The surface this nanobody covers runs along a helix of its target, over a neighbouring strand and onto the loops nearby. The target is a DUF6538 domain-containing protein from Comamonadaceae, possibly just one domain of it. All structures here are models, and every binding outcome is a prediction drawn from a modelled interface.

Target sequence: MNQATVTRFPGVHRRADSGIYQFGLRAPQDLLAHFPSGWAIRASLKTSDLKEANAKAKALHAEWSGMCNSS

Starting nanobody: QVQLVESGGGLVQAGGSLRLSCAASGNTSRADAMGWYRQTPGSQRELVATIRVRGGRFAGNTNYVDSVKGRFTISGDNAKNTVYLQMSSLKPEDTAVYYCNLVLRFRVLGPTVNYWGQGTQVTVSS

Co-folded model of the target and the binder:
Amino acid sequence: MNQATVTRFPGVHRRADSGIYQFGLRAPQDLLAHFPSGWAIRASLKTSDLKEANAKAKALHAEWSGMCNSS
Amino acid sequence: QVQLVESGGGLVQAGGSLRLSCAASGNTSRADAMGWYRQTPGSQRELVATIRVRGGRFAGNTNYVDSVKGRFTISGDNAKNTVYLQMSSLKPEDTAVYYCNLVLRFRVLGPTVNYWGQGTQVTVSS
């Protein structure tokens, strides 16, 4: 009976050394020239709680998507 | 989406001057800073100069690496959304690829997103 009720939002990863979650978002293909590391976002979610980490990651993803799609 | 267009690089004699330009377009509403970095082969990209952006305007809070103080000036043109690097008294050790950087800061949690230009070569001959 593993995490049947909570799964990681795509890009959420737990650091082994601290148990603190990070969020990573790969740069879209059409923007790769601007992101030599390959990552648009690499940020600590500053929490060891997966539900909180997912909520924060979803909010970051939404803000990124809004910036990319605004006219 | 954001785009950065760099120009102004080239070959110049020691003691000469160049002005680099970097125009930002697209959604820059979250801009926190712009600046210039430089890189030589086999080394890390090094900060040269930054200028703060506040409320969509260049704020005049500038910072420089010690090796360029008094010789280089970073400035911005709000109407063109363009940052400049005026380089004077150029030395052979200033030879590098110069990269424009734009820092956007998220409202959520405050992480930054760093956009980089493609780079422009500056070569200072003795």

Numbering is sequential along each chain and follows no antibody scheme. Every mutation is in the binder and is made on the incumbent, the best design so far.

## Trial 1: F106Y

The binder's Phe106, in CDR3, packs against the target's Ile41, Leu60, Glu63, Trp64 and Met67. Introduced into this binder, F106Y is predicted to be a large setback for binding. No reliable pose emerges, but a plausible reading is that this mostly hydrophobic site has no room or partner for an added hydroxyl.

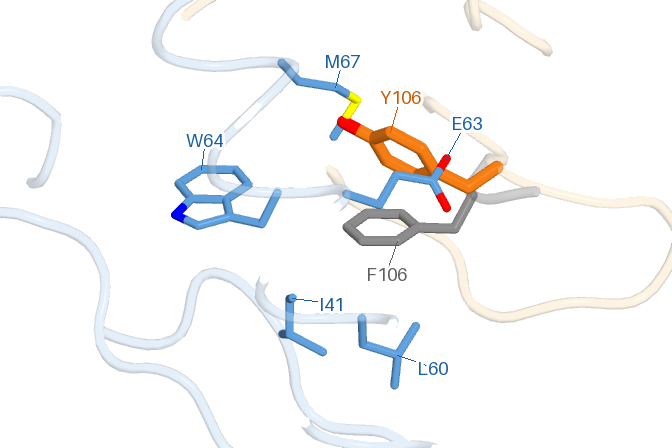
F106Y laid onto the incumbent's pose, with the old side chain gray, the new one orange, and target Ile41, Leu60, Glu63, Trp64 and Met67 blue. Only one of the repeated predictions is pictured each time, with dashes for its possible hydrogen bonds; a bond that most other predictions lack is treated as absent in the text.

## Trial 2: R30N

Arg30, in the binder's CDR1, rests on target Met67. Swapping in R30N is expected to leave an about equally good binder. Asn30 keeps that contact and hydrogen bonds to target Glu63, while binder Tyr115 loses its packing on target Trp64. Gain and loss may cancel, and the starting design stays the incumbent.

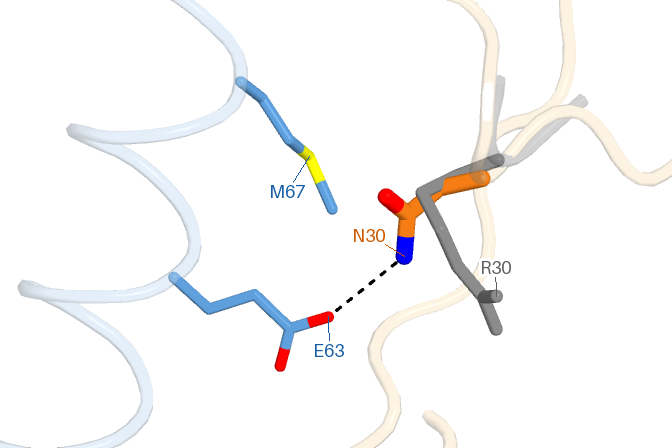
R30N beside target Glu63 and Met67.

## Trial 3: R107F

Binder Arg107 packs on target Glu63 and hydrogen bonds to it through its own backbone. With the incumbent as the baseline, R107F sharply lowers predicted affinity. The model cannot place the variant with confidence. Phenylalanine could in principle make the same backbone bond, so the likelier problem is an oily ring replacing a positive charge beside a carboxylate.

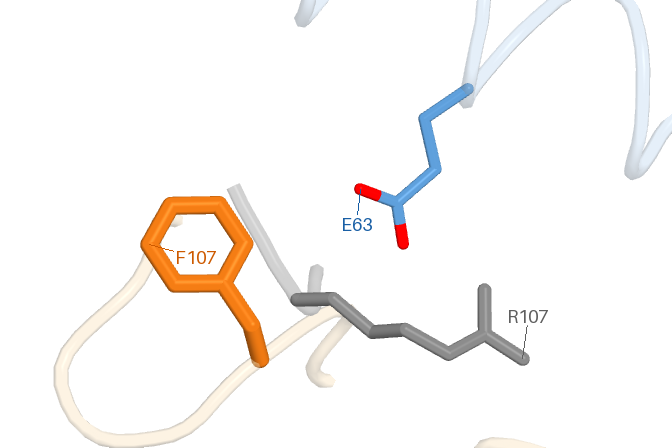
R107F on the incumbent's pose, with target Glu63.

## Trial 4: L109Y

Leu109 of the binder lies against the target's Leu45 and Lys56. The L109Y variant, built from the incumbent, is predicted to be much the weaker binder. Its docking is too uncertain to read contacts from, though a long, rigid ring may not fit where leucine does.

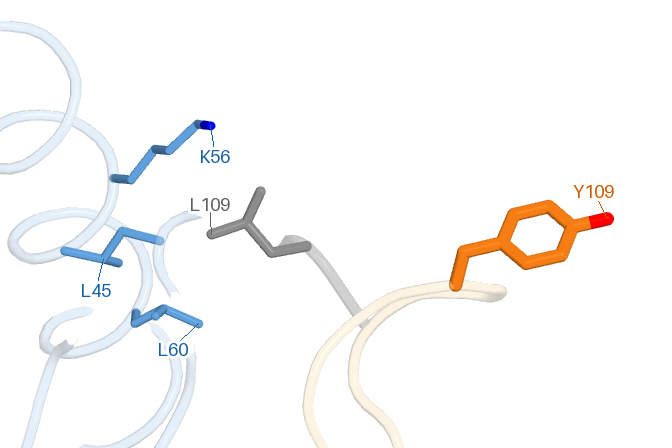
L109Y overlaid on the incumbent's pose, near target Leu45, Lys56 and Leu60.

## Trial 5: V108H

Binder Val108 sits on Ala59 and Leu60 of the target helix, with its backbone hydrogen bonded to target Glu63. In this binder, V108H is computed to be a major setback for binding, and it yields no dependable pose. Histidine is larger and more polar than valine, which probably suits this close hydrophobic contact poorly.

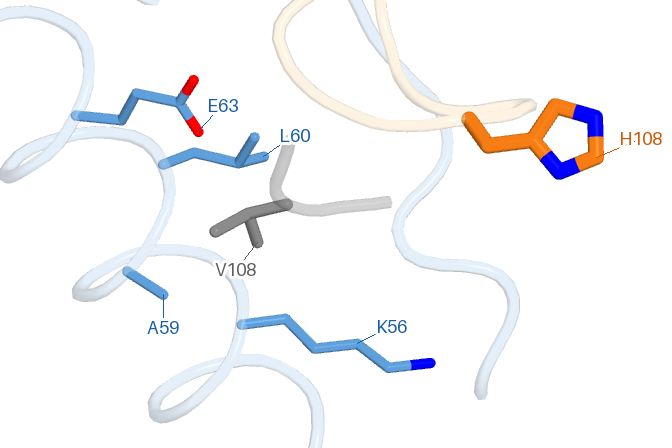
V108H on the incumbent's pose, facing target Lys56, Ala59, Leu60 and Glu63.

## Trial 6: N114D

The binder's Asn114 only grazes target His34 and Phe35. Swapping in N114D is predicted to leave a far weaker binder, with no convincing placement on the target. Such faint contacts don't explain the drop. The new negative charge might disturb the conformation of CDR3, but that is a guess.

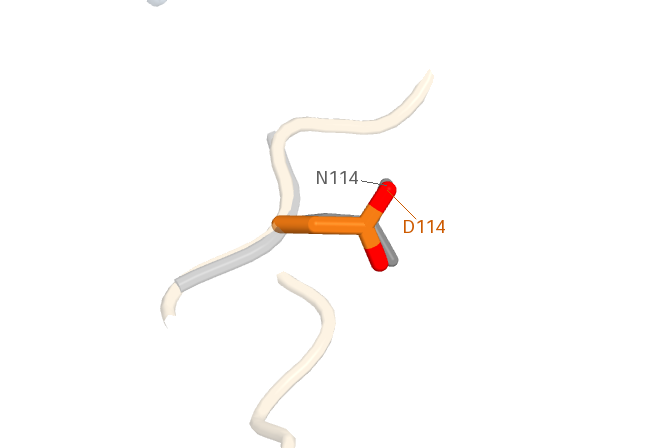
N114D laid onto the incumbent's pose, with no target residue near enough to draw.

## Trial 7: N27D

Asn27, in the binder's CDR1, hydrogen bonds to the backbone of target Met67, and both bonds to and packs on target Ser70. Relative to the incumbent, N27D greatly lowers modelled affinity, and the pose is unresolved. Aspartate has nearly the same shape but lacks the amide's hydrogen bond donor, so losing that donor or gaining a charge may be the cost.

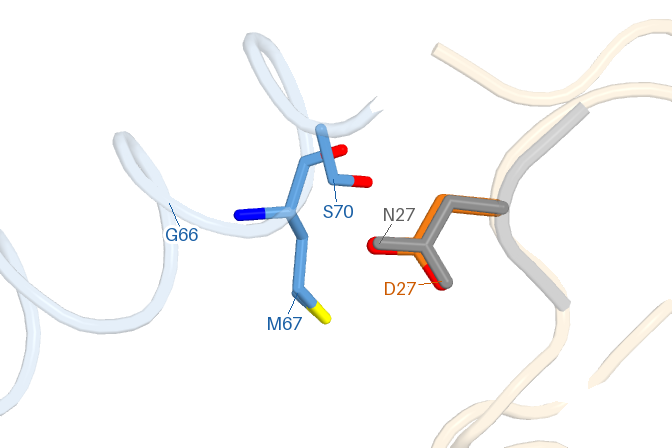
N27D on the incumbent's pose, alongside target Gly66, Met67 and Ser70.

## Trial 8: P111Y

Binder Pro111 touches Ala43 on the target's strand and Leu60 on its helix. Built from the incumbent, the P111Y variant is predicted to be the stronger binder. Tyr111 keeps both contacts, extends over target Ile41 and Arg42, and hydrogen bonds to the Arg42 backbone. The ring seems to cover strand surface that proline cannot reach, while adding a polar anchor. This variant becomes the incumbent.

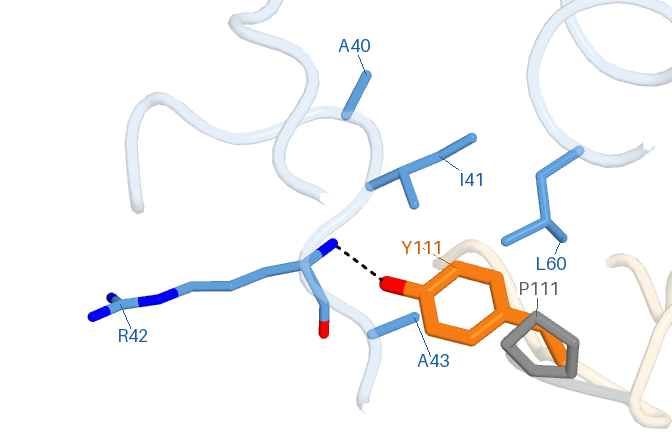
P111Y against target Ala40, Ile41, Arg42, Ala43 and Leu60.

## Trial 9: F106L

With Tyr111 in place, binder Phe106 packs on target Glu63, Trp64 and Met67. Introduced here, F106L is a predicted improvement for binding. Leu106 itself touches less, just Glu63 and Trp64, but its neighbours gain: binder Arg107 forms a salt bridge with Glu63, Val108 packs on Glu63, and Val113 reaches Trp64. A smaller hydrophobic side chain probably lets the loop settle closer to the helix. F106L is carried forward.

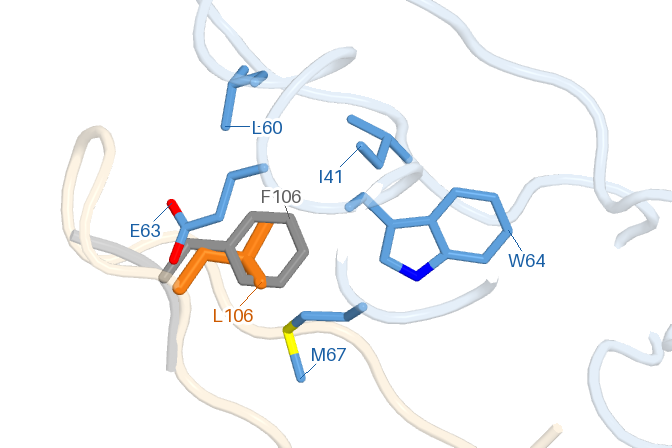
F106L among target Ile41, Leu60, Glu63, Trp64 and Met67.

## Trial 10: A31L

Ala31, in the binder's CDR1, makes no lasting contact with the target. Swapping in A31L is expected to give a stronger binder. The new leucine makes no steady contact either. Elsewhere, binder Gln1 gains packing on target Cys68 and a backbone-to-backbone hydrogen bond with Ser70, binder Leu104 gains packing on target Met67, and binder Asn27 stops packing on Ser70. The effect looks indirect, perhaps through how the loops support each other. The incumbent is now A31L/F106L/P111Y.

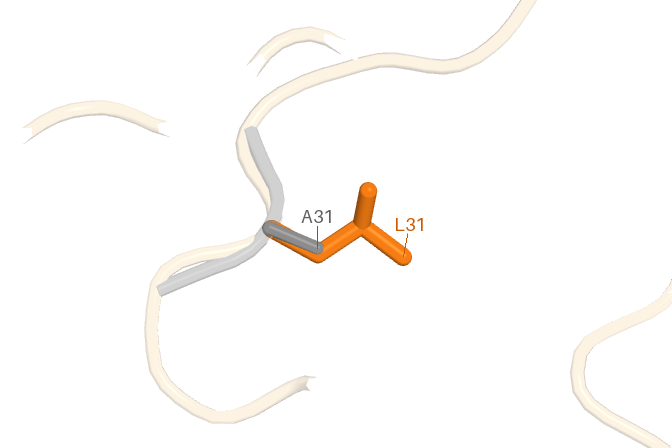
A31L, with no target residue close enough to show.

## Trial 11: L106I

In this incumbent, binder Leu106 contacts target Glu63 and Met67. Against that baseline, L106I lowers predicted affinity. Ile106 keeps only Glu63. Binder Val108 and Leu109 lose their packing on target Glu63 and Leu60 respectively, although binder Asn27 regains its packing on Ser70. The isomers are the same size, so isoleucine's branch next to the backbone probably seats the loop less well.

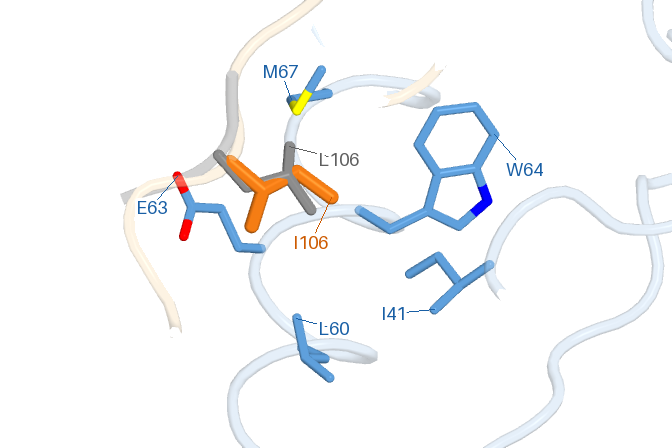
L106I with target Ile41, Leu60, Glu63, Trp64 and Met67.

## Trial 12: L106A

The same binder leucine, lying on target Glu63 and Met67, is cut back to a methyl group. The L106A variant is predicted to bind far more weakly than the incumbent. Ala106 merely brushes Glu63, and binder Val108 no longer packs there. Binder Asn27 loses its hydrogen bond to target Ser70, and Gln1 moves its backbone bond from Ser70 to Cys68. The site apparently needs filling, with leucine the best fit tried.

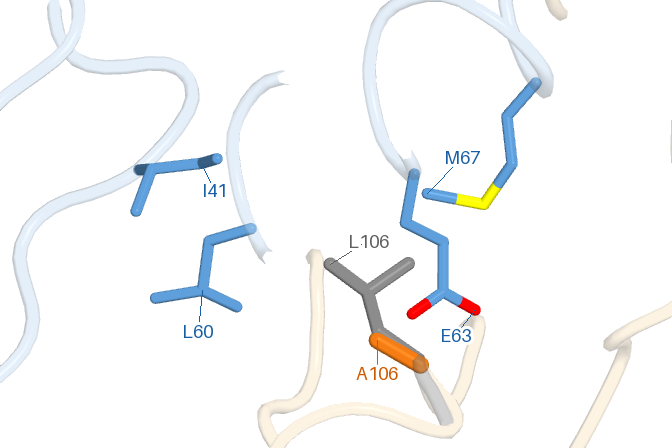
L106A near target Ile41, Leu60, Glu63 and Met67.

## Trial 13: Y111P

Binder Tyr111 covers target Ile41, Arg42 and Ala43 and hydrogen bonds to the Arg42 backbone. Introduced into the incumbent, the reversion Y111P is a large predicted setback for binding. Proline touches only target Ala43 and Leu60, and the pose shifts. Binder Arg107 loses its backbone bond and packing with target Glu63, and Val108 leaves Ala59. This suggests that tyrosine's hold on the strand also steadies CDR3 on the helix.

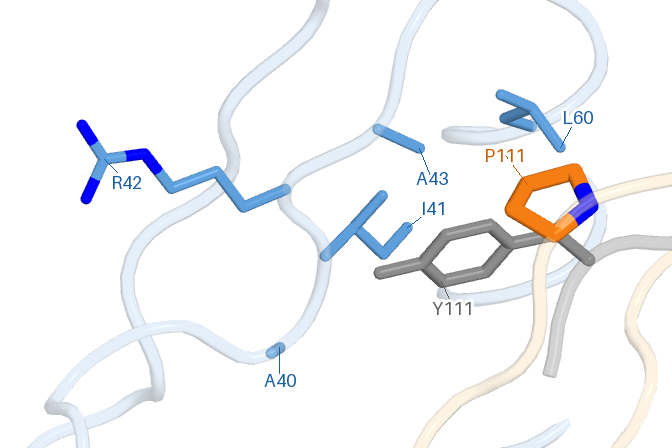
Y111P beside target Ala40, Ile41, Arg42, Ala43 and Leu60.

## Trial 14: R30K

Binder Arg30 still rests on target Met67. Swapping in R30K should leave predicted binding about where it is. Lys30 keeps Met67 and adds a salt bridge to target Glu63, while binder Arg107 loses its packing on that glutamate. As with asparagine, a new polar contact seems to be offset elsewhere, and the incumbent keeps Arg30.

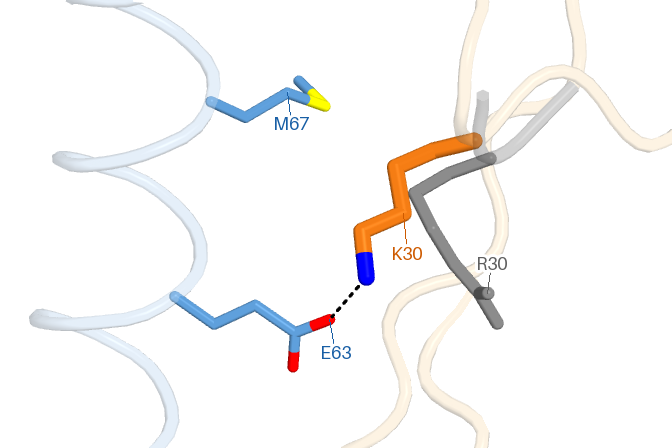
R30K with target Glu63 and Met67.

## Trial 15: Y111K

This mutation replaces the binder tyrosine that lies along target Ile41, Arg42 and Ala43. From the incumbent's baseline, Y111K steeply lowers computed affinity. Lys111 packs on target Ala43 and Leu60, misses the Arg42 backbone bond, and brings its charge near target Lys46. Binder Arg107 also stops packing on target Glu63. Lost strand coverage, as with proline, is the likely cause, and repulsion may add to it.

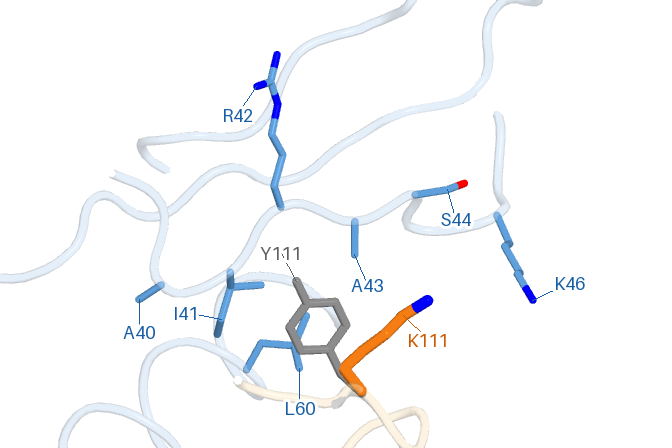
Y111K near the target's Ala40 to Ser44 stretch, Lys46 and Leu60.

## Trial 16: V113M

Binder Val113 packs on the target's aromatic Phe35 and Trp64. Made from the incumbent, the V113M variant is predicted to be the weaker binder. Met113 keeps both contacts and adds target Ile41, but binder Arg30 and Leu104 come off target Met67, and binder Tyr115 loses its hydrogen bond to His34. The longer side chain may prop the surrounding interface apart.

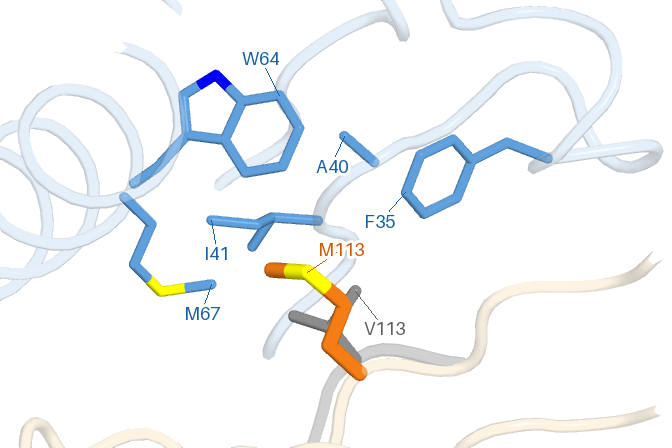
V113M among target Phe35, Ala40, Ile41, Trp64 and Met67.

## What this target wants from a binder

The best design is A31L/F106L/P111Y, which has a confidently modelled interface and is predicted to bind far better than the start.

Its sequence: QVQLVESGGGLVQAGGSLRLSCAASGNTSRLDAMGWYRQTPGSQRELVATIRVRGGRFAGNTNYVDSVKGRFTISGDNAKNTVYLQMSSLKPEDTAVYYCNLVLRLRVLGYTVNYWGQGTQVTVSS

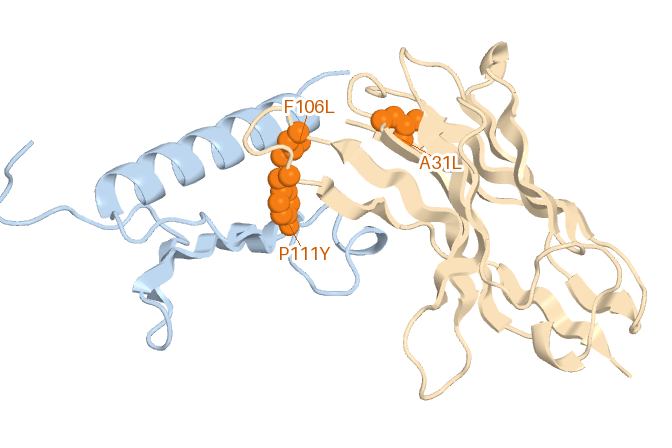
The whole final complex, with the target pale blue, the binder pale orange and the side chains that differ from the start as orange spheres.

The predictions favor a CDR3 that grips both helix and strand. On the strand, that means tyrosine at binder position 111, covering target Ile41 to Ala43 and bonding to the Arg42 backbone. On the helix, it means leucine at 106 against target Glu63 and Met67, arginine at 107 paired with Glu63, and compact hydrophobic side chains at 108 and 109 over Lys56, Ala59 and Leu60. Valine at 113 suits the target's Phe35 and Trp64.

Around this core, the models favor asparagine at binder positions 27 and 114 and, apparently indirectly, leucine at 31. Position 30 accepts arginine, lysine or asparagine about equally. Binder Tyr115 and Trp116 hold the target's His34 region, and Gln1 and Leu104 meet the end of the helix, though none of these four is tested by mutation.

The predictions argue against aromatic replacements at 106 through 109, isoleucine or alanine at 106, proline or lysine at 111, methionine at 113, and aspartate at 27 or 114. They favor judging a side chain by the whole interface, since an extra contact of its own can come with losses among its neighbours.